User: The target is a glycolipid transfer protein-like protein from Pectinidae, possibly a single domain of it.

Target sequence: MANARTFFDREKFYDPVPEDGAIELDTFLGKTSQITVVFDHFGRVFSPVKSDMNSNIEKLRKVIAAKRESGGDYKTIQEIIEDEMARNTYQSKNSGTVAGIWLGRGLKFMYLFFEQLVSAHKGGDMTENNVAFVNEAYANSLKQHHNLISKGIFKVALHAAPNRSDLCRKLMKTPGDMEAKDINKEVLEEMEVYLVNLKNTVDTWNSQCMAITKDKYNSL

Starting minibinder sequence: GYEEILDKYLSIYKQLKEIGYPVFQTQDEPLLLNNPKYVKLKKEFKEVLKEFDEFIEEEKKRQ

The two are predicted to dock like this:
Amino acid sequence: MANARTFFDREKFYDPVPEDGAIELDTFLGKTSQITVVFDHFGRVFSPVKSDMNSNIEKLRKVIAAKRESGGDYKTIQEIIEDEMARNTYQSKNSGTVAGIWLGRGLKFMYLFFEQLVSAHKGGDMTENNVAFVNEAYANSLKQHHNLISKGIFKVALHAAPNRSDLCRKLMKTPGDMEAKDINKEVLEEMEVYLVNLKNTVDTWNSQCMAITKDKYNSL
Amino acid sequence: GYEEILDKYLSIYKQLKEIGYPVFQTQDEPLLLNNPKYVKLKKEFKEVLKEFDEFIEEEKKRQ
């Protein structure tokens, strides 16, 4: 499994979430930066989505780096949020709190989309048009948090979502002359395996952000 | 067509980022609400979305 033929190499897998729920920041951000590369295969219409997620990764890395320069460290998102709430800086656009929350929302969109693809494959659904899957993922993750401009940007992006076989071919490292059904099967089976830790990690991350920020979560 | 609409959309997105507008967020940035550049870009973005809606409607008629 170390050298999968698909994008979903073992080294890209998120670690299992520990029993205490402590998600280590450096590992999480490293794995997340690898998954945002998937948007390169969605076409230039999705470059704003990739740019936003990478910007949030960068903001978190800057917050961690600044803490280390002062002789401390942040190991978990809880530590960042607690510190920023104690200093009343958590609502700033450049805070680790806002970046962490929005990164978690974007990752939920991604795993919900992957779940739609996997579920359709397992149910024998040969549909090539991904627009419905992307819409469902958006509705259950980002839409309730987006302003009118953001919703408009996604409206244009959703129209150009790559079809299923085109996406799977791009997620296969060396597809050659393989038939689409064989490429799709291999990619979607590896995607299902990848999803286990991704989903658990993102759900844990989002629950932790919500628990600490409480009634402020939806306004951030 | 669609590619021209996309060029406009991406240009407007880039310009919004350059003036500090946090495109993906829950609420608009209060300090930008009266910024002339933001007001202009917001109007242009609404026009691009109208062009997109018209493009989609025309595609539906051809199918």
């Amino acid at each position: 499994m170390a050298n999968a033929r698909t994008f979903f190499d073992r080294e890209k897998f998120y670690d299992p979430v520990p029993e205490d729920g402590a998600i280590e920041l450096d590992t999480f951000l490293g794995k997340t930066s690898q998954i945002t590369v998937v948007f390169d295969h969605f076409g230039r219409v999705f470059s704003p989505v990739k740019s936003d997620m990478n910007s949030n990764i960068e903001k978190l890395r800057k917050v961690i780096a600044a803490k280390r320069e002062s002789g401390g460290d942040y190991k978990t998102i809880q530590e960042i949020i607690e510190d920023e709430m104690a200093r009343n800086t958590y609502q700033s656009k450049n805070s680790g709190t806002v970046a962490g929350i929005w990164l978690g929302r974007g990752l939920k969109f991604m795993y919900l989309f992957f779940e739609q693809l996997v579920s359709a494959h397992k149910g024998g659904d040969m549909t090539e048009n991904n627009v419905a899957f992307v819409n469902e993922a958006y509705a259950n993750s980002l839409k309730q948090h987006h302003n009118l401009i953001s919703k408009g940007i996604f409206k244009v992006a959703l129209h150009a979502a790559p079809n299923r076989s085109d996406l799977c071919r791009k997620l296969m490292k060396t597809p050659g002359d393989m038939e689409a059904k064989d490429i799709n099967k291999e990619v979607l089976e590896e995607m299902e395996v990848y999803l286990v830790n991704l989903k658990n990690t993102v759900d844990t991350w989002n629950s932790q952000c919500m628990a600490i920020t409480k009634d402020k979560y939806n306004s951030l | 067509g669609y590619e021209e609409i996309l060029d406009k959309y991406l240009s407007i997105y880039k310009q919004l980022k350059e003036i500090g507008y946090p495109v993906f967020q829950t609420q608009d940035e209060p300090l930008l609400l009266n910024n002339p550049k933001y007001v202009k870009l917001k109007k242009e973005f609404k026009e691009v979305l109208k062009e997109f809606d018209e493009f989609i409607e025309e595609e539906k008629k051809r199918q």

Reply: All the structures and binding outcomes discussed here are computational estimates, and none has been measured.

User: Take the starting design as the template. Statement: Y9R with Q25L would impair recognition of the target. True?

Reply: True, predicted recognition is greatly impaired. In the template, Tyr9 on the binder's first helix hydrogen-bonds to the backbone of target Val45 and lies against Val45, Pro48, Ile153 and Val156. Binder Gln25, in a loop, makes a backbone hydrogen bond to target Asn147. The variant cannot be placed reliably, so its contacts are unknown. A charged arginine plausibly suits that nonpolar patch poorly, but either edit could be responsible.

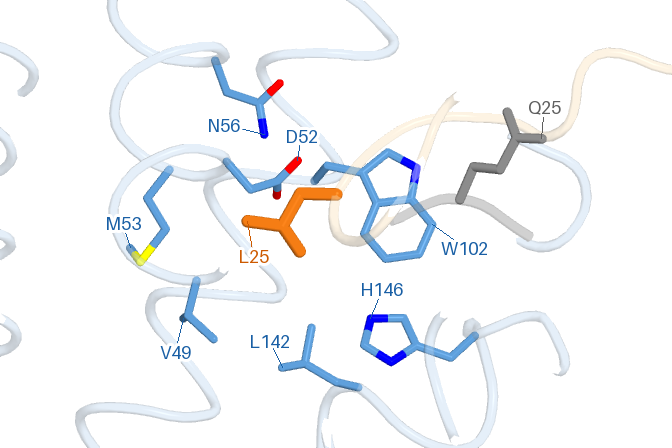
Q25L, with the variant laid onto the template's pose, showing the old side chain in gray, the new in orange and target residues including Asp52, Asn56 and Trp102 in blue. In every panel, a dashed line is a polar contact in that particular model; some don't hold up in repeat predictions, and the text doesn't count them.

User: Would the variant with Y13R and I56L be preferred over the template?

Reply: No, the template is predicted to bind better. On the first helix, Arg13 keeps the tyrosine's contacts with target Pro48, reaches Ile153 and adds a salt bridge to Asp52. On the third, Leu56 meets target His159 as isoleucine does. However, binder Tyr9 loses its hold on target Val45 and Pro48, which may outweigh the new salt bridge.

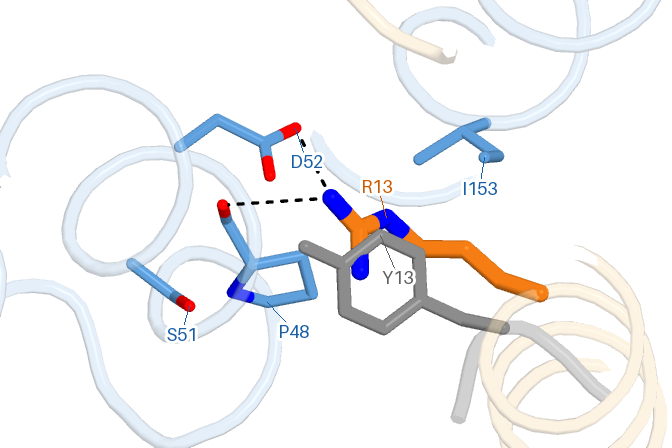
Y13R beside target Pro48, Ser51, Asp52 and Ile153.

User: Does L6E tend to improve or spoil binding?

Reply: It seems to do neither in the predictions, so the template stays. Leu6, on the first helix, rests against target Arg44 and Val45. Glutamate still touches Val45 and forms a salt bridge with Arg44, but binder Glu3 loses its own bridge to that arginine. One charge pair apparently just replaces another.

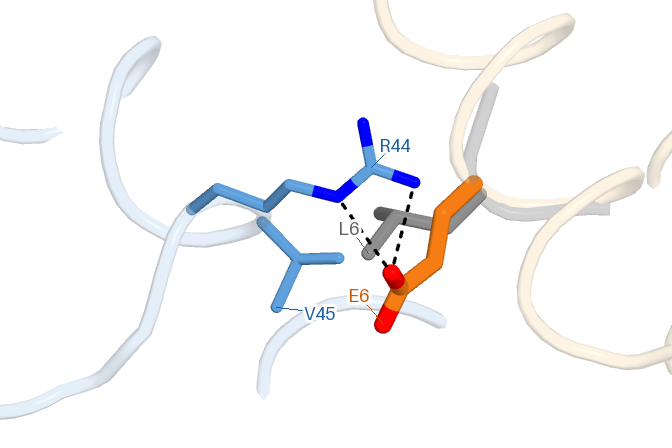
L6E beside target Arg44 and Val45.

User: True or false: relative to the template, D28F would favor binding.

Reply: True, predicted binding improves, and D28F joins the template. Asp28, on the second helix, only grazes target Asn147, whereas phenylalanine settles against Ser92, Lys93 and Val98. The ring probably helps by covering the valine and the hydrocarbon part of the lysine. Elsewhere, binder Gln25 reaches target Val98, binder Gln27 hydrogen-bonds to target Trp102, and binder Leu16 takes over from Tyr21 against target Ile149.

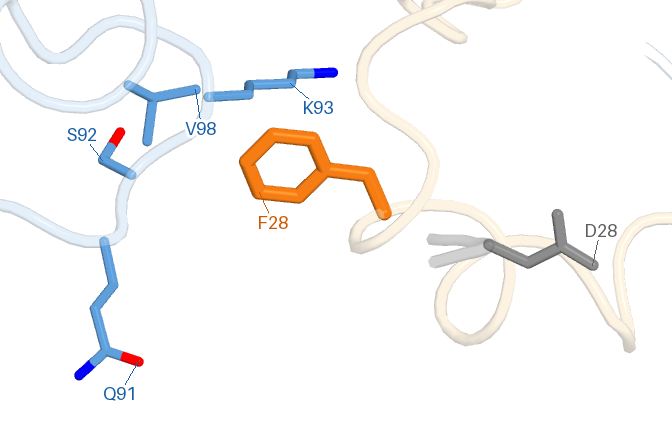
D28F, with the earlier binder laid onto the new pose, near target Gln91, Ser92, Lys93 and Val98.

User: Statement: F45L would impair recognition of the target. True?

Reply: True, modelled recognition is impaired. Phe45, on the third helix, spans target Ile149, Gly152 and Ile153, while leucine reaches only Ile153. Binder Tyr9 also loses target Val45, and binder Leu16 loses target Ile149. Glycine leaves a shallow hollow on a helix, which a broad ring probably covers better than leucine can.

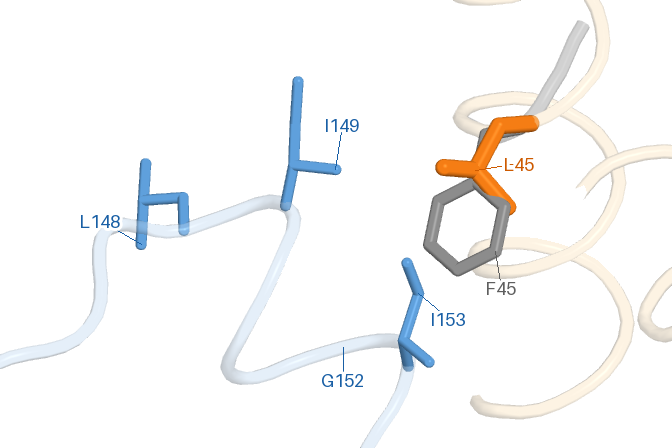
F45L beside target Leu148, Ile149, Gly152 and Ile153.

User: Would the F24V variant be preferred over the template for engaging the target?

Reply: No, the template is expected to bind better. From the binder's loop, Phe24 reaches among target Pro48, Val49, Asp52, His146, Ser150, Ile153 and Phe154. Valine touches Asp52 and Trp102 and makes a backbone hydrogen bond to His146, but gives up the rest. It appears too short to fill this largely nonpolar pocket.

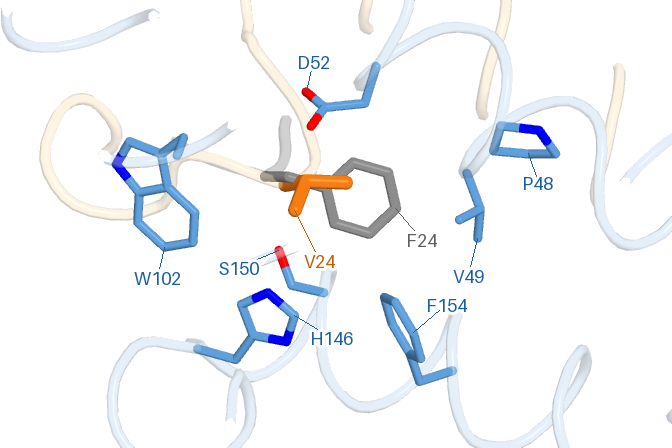
F24V among target residues including Pro48, Asp52, Trp102 and His146.

User: Do Y9F and Q25N together tend to improve or spoil binding?

Reply: They tend to spoil predicted binding. Binder Phe9 keeps target Ile153 and Val156 and adds Gly152, but loses Pro48 and Val45, including the hydrogen bond. In this template, binder Gln25 hydrogen-bonds to target Asn56 and lies against Val98 and Trp102, while the shorter asparagine retains only Trp102. Both edits remove a hydrogen bond, and their effects cannot be separated.

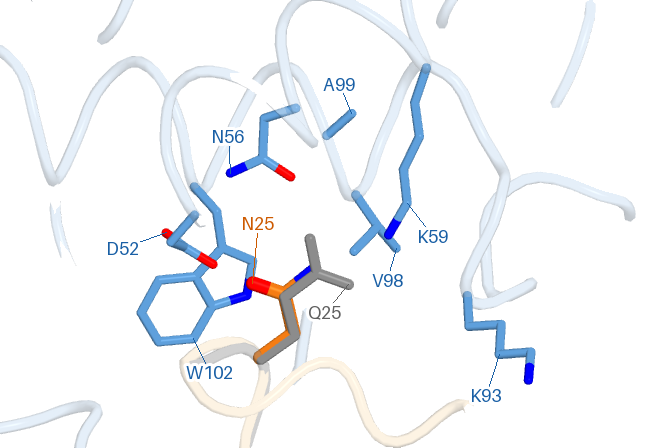
Q25N near target residues including Asn56, Val98 and Trp102.

User: True or false: L6V would favor binding relative to the template.

Reply: True, computed binding improves, and L6V is carried forward. Valine touches the same target residues as leucine, Arg44 and Val45. Farther away, binder Phe55 gains contact with target His159, while binder Tyr13 loses hydrogen bonds to target Pro48 and Ser51. The smaller side chain may let the helices settle differently, but the contacts do not clearly explain the gain.

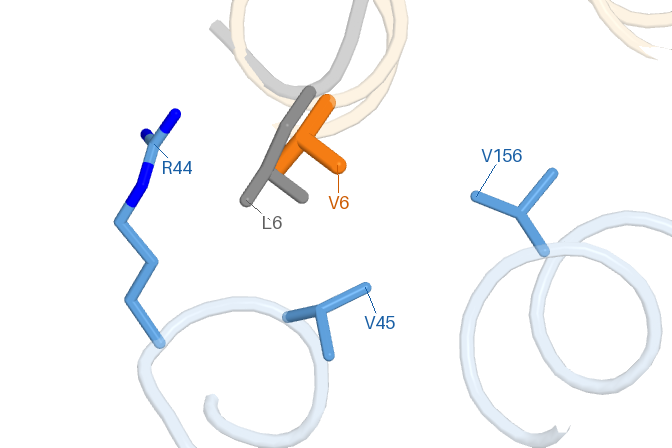
L6V beside target Arg44, Val45 and Val156.

User: Statement: F28T would impair recognition of the target. True?

Reply: True, and the predicted loss is large. Binder Phe28 covers target Ser92, Lys93 and Val98, whereas the small, polar threonine finds no lasting partner. Binder Tyr2 also loses target Val156 and His159, suggesting that removing the ring disturbs the fit well beyond its own patch.

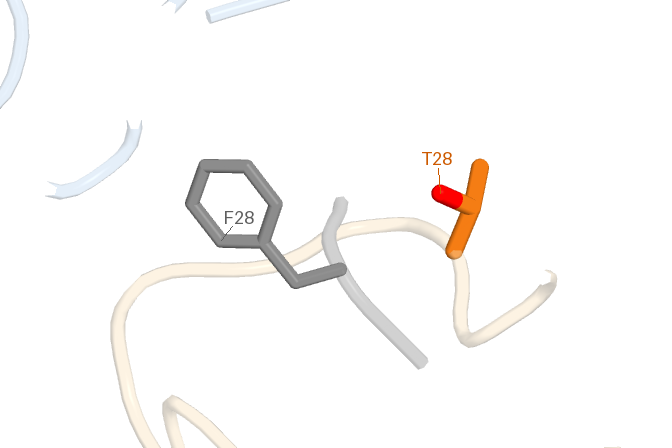
F28T, with the earlier binder laid onto the new pose and no target residue near enough to be drawn.

User: Would the variant with F45W and K46L be preferred over the template?

Reply: No, the predictions favor the template. Binder Trp45 meets the same target residues as phenylalanine, Ile149, Gly152 and Ile153, so its extra bulk reaches nothing new. Next to it on the third helix, Lys46 leans on target Leu148, a contact leucine does not maintain. Binder Lys42 also loses target Ile149. Either edit may be at fault, and together they show that added hydrophobicity need not add contact.

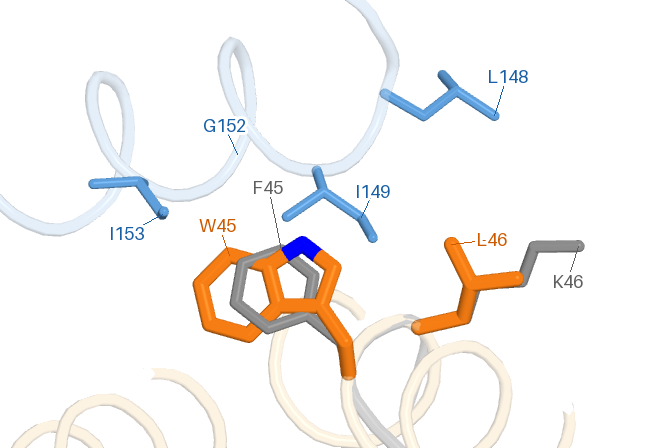
F45W and K46L beside target Leu148, Ile149, Gly152 and Ile153.

User: Does combining L10F with F24W tend to improve or spoil binding?

Reply: It is predicted to spoil it severely. On the first helix, Phe10 keeps leucine's contacts with target Arg44 and Pro48 and adds Val45. Binder Trp24 retains target Asp52 and His146, but trades Pro48, Ser150 and Ile153 for Val49, Trp102 and Phe154. Binder Glu3 and Tyr9 lose their hydrogen bonds to target Arg44 and Val45, respectively. One or both larger rings may push the first helix out of position.

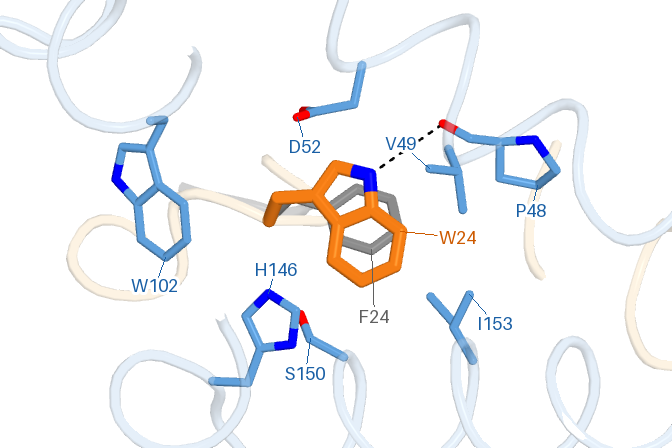
F24W among target residues including Val49, Asp52, Trp102 and His146.

User: True or false: relative to the template, L16Y would favor binding.

Reply: False; it is expected to disfavor binding. Both side chains touch target Ile149 from the first helix. With tyrosine, binder Tyr9 and Tyr13 gain hydrogen bonds, but binder Tyr2 loses its hold on target Val156 and His159. The larger residue may shift the helix at the expense of its starting end.

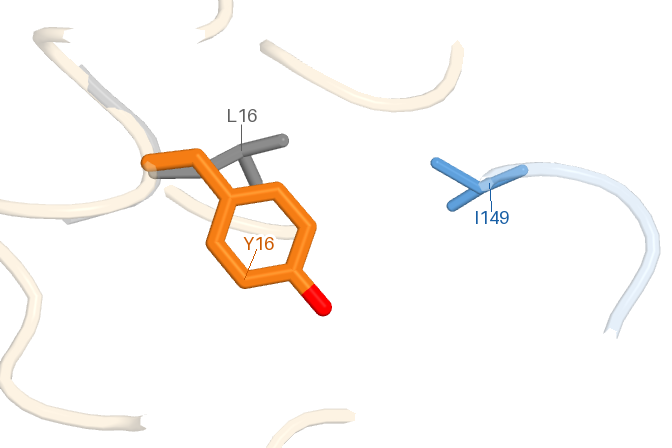
L16Y beside target Ile149.

User: Statement: F55Y would impair recognition of the target. True?

Reply: Not true; predicted recognition stays about steady, and the template keeps Phe55. This third-helix residue lies against target His159, which tyrosine only brushes. That contact seems to contribute little.

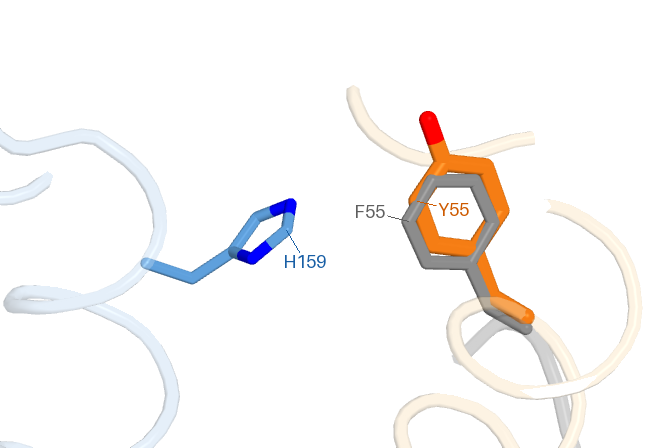
F55Y beside target His159.

User: Would the variant with Y9V and I56A be preferred over the template?

Reply: Yes, it is predicted to bind better, and both edits enter the template. Binder Val9 keeps only target Val156, giving up tyrosine's hydrogen bond and its contacts with Val45, Pro48 and Ile153. Binder Ala56 loses isoleucine's contact with target His159, while binder Phe45 gains target Leu148. These mostly lost contacts do not explain the improvement. Smaller side chains might allow closer seating, but neither edit can be credited alone.

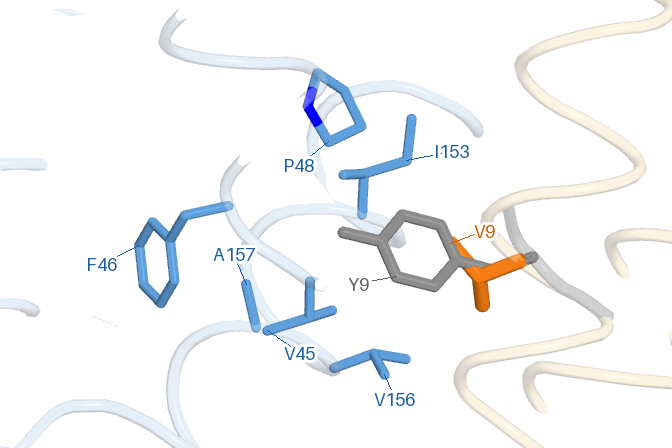
Y9V near target residues including Val45, Pro48, Ile153 and Val156.

User: On this template, does F28T tend to improve or spoil binding?

Reply: It tends to spoil modelled binding. Threonine again replaces none of the ring's contacts with target Ser92, Lys93 and Val98. Binder Gln25, Thr26 and Gln27 also lose their hydrogen bonds to target Asn56, His145 and Trp102, respectively, although binder Tyr21 and Val23 gain contacts. Phe28 may therefore help hold its polar neighbors in place.

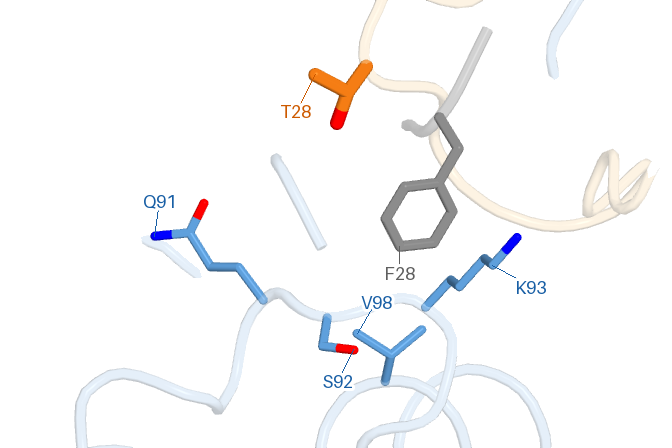
F28T near target Gln91, Ser92, Lys93 and Val98.

User: True or false: L49T would favor binding relative to the template.

Reply: False; predicted binding is essentially unaffected, so Leu49 stays. It rests on target Gly152 from the third helix, and threonine scarcely reaches that far. Binder Ile5 meanwhile gains contact with target Val156. Either that compensates or the leucine contact matters little.

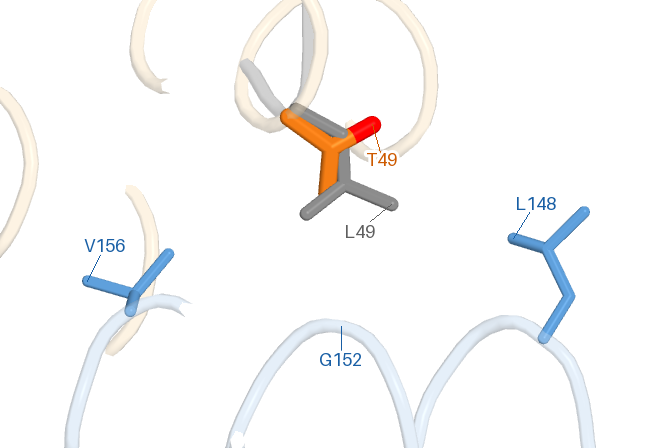
L49T near target Leu148, Gly152 and Val156.

User: Statement: Y2F would impair recognition of the target. True?

Reply: Not true; computed recognition is about the same, and the template is unchanged. At the start of the first helix, either ring lies against target Val156, His159 and Ala160. Phenylalanine lacks tyrosine's hydrogen bond to the Val156 backbone, which suggests that the hydroxyl is dispensable.

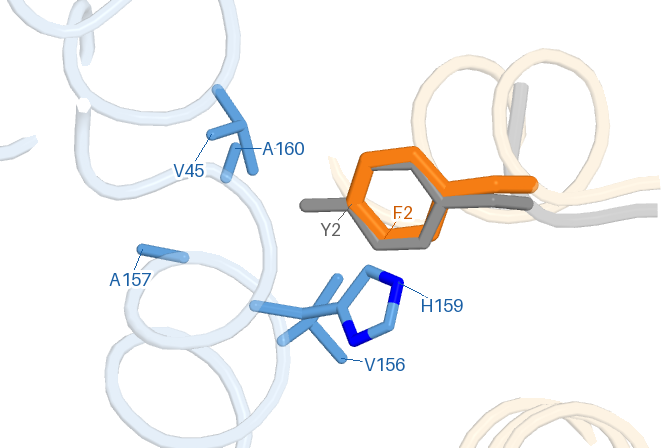
Y2F near target residues including Val156, His159 and Ala160.

User: Which design is best overall?

Reply: The template carrying L6V, Y9V, D28F and I56A, which is predicted to bind far better than the starting design.

Final sequence: GYEEIVDKVLSIYKQLKEIGYPVFQTQFEPLLLNNPKYVKLKKEFKEVLKEFDEFAEEEKKRQ

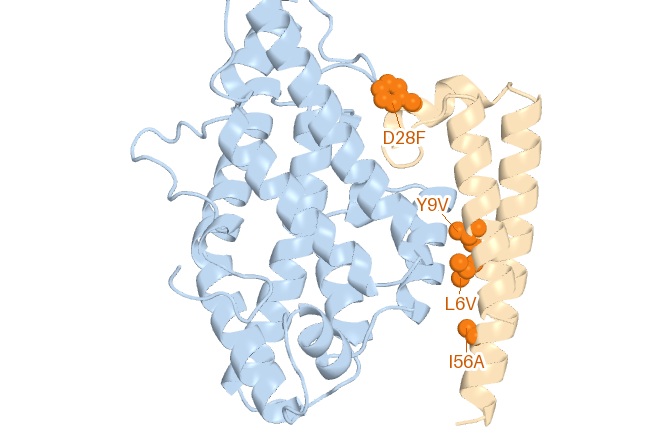
The final complex, with the target in pale blue, the binder in pale orange and the side chains that differ from the start as orange spheres.

User: What does this target want from a binder?

Reply: The predictions favor phenylalanine at three binder positions. Phe24 fills the pocket around target Pro48, Val49, His146 and Ile153. Phe28 covers target Ser92, Lys93 and Val98, and Phe45 lies across target Leu148, Ile149, Gly152 and Ile153. Smaller residues fare worse at each, as do the paired edits that put tryptophan at position 24 or 45.

Polar contacts surround these rings in the model. Binder Gln25, Thr26 and Gln27 hydrogen-bond to target Asn56, His145 and Trp102. Binder Glu3 and Asp7 pair with target Arg44, and binder Asp53 with target Lys155. Both variants that replace Gln25 fare worse, though each also changes position 9.

On the binder's helices, the predictions favor compact side chains at several sites: valine at 6, leucine over tyrosine at 16, and valine at 9 together with alanine at 56. Positions 2, 49 and 55 tolerate the edits tried. The results argue against shrinking the three key rings, adding bulk along the first helix, or assuming that a new salt bridge or hydrogen bond will raise predicted affinity when it costs contacts elsewhere.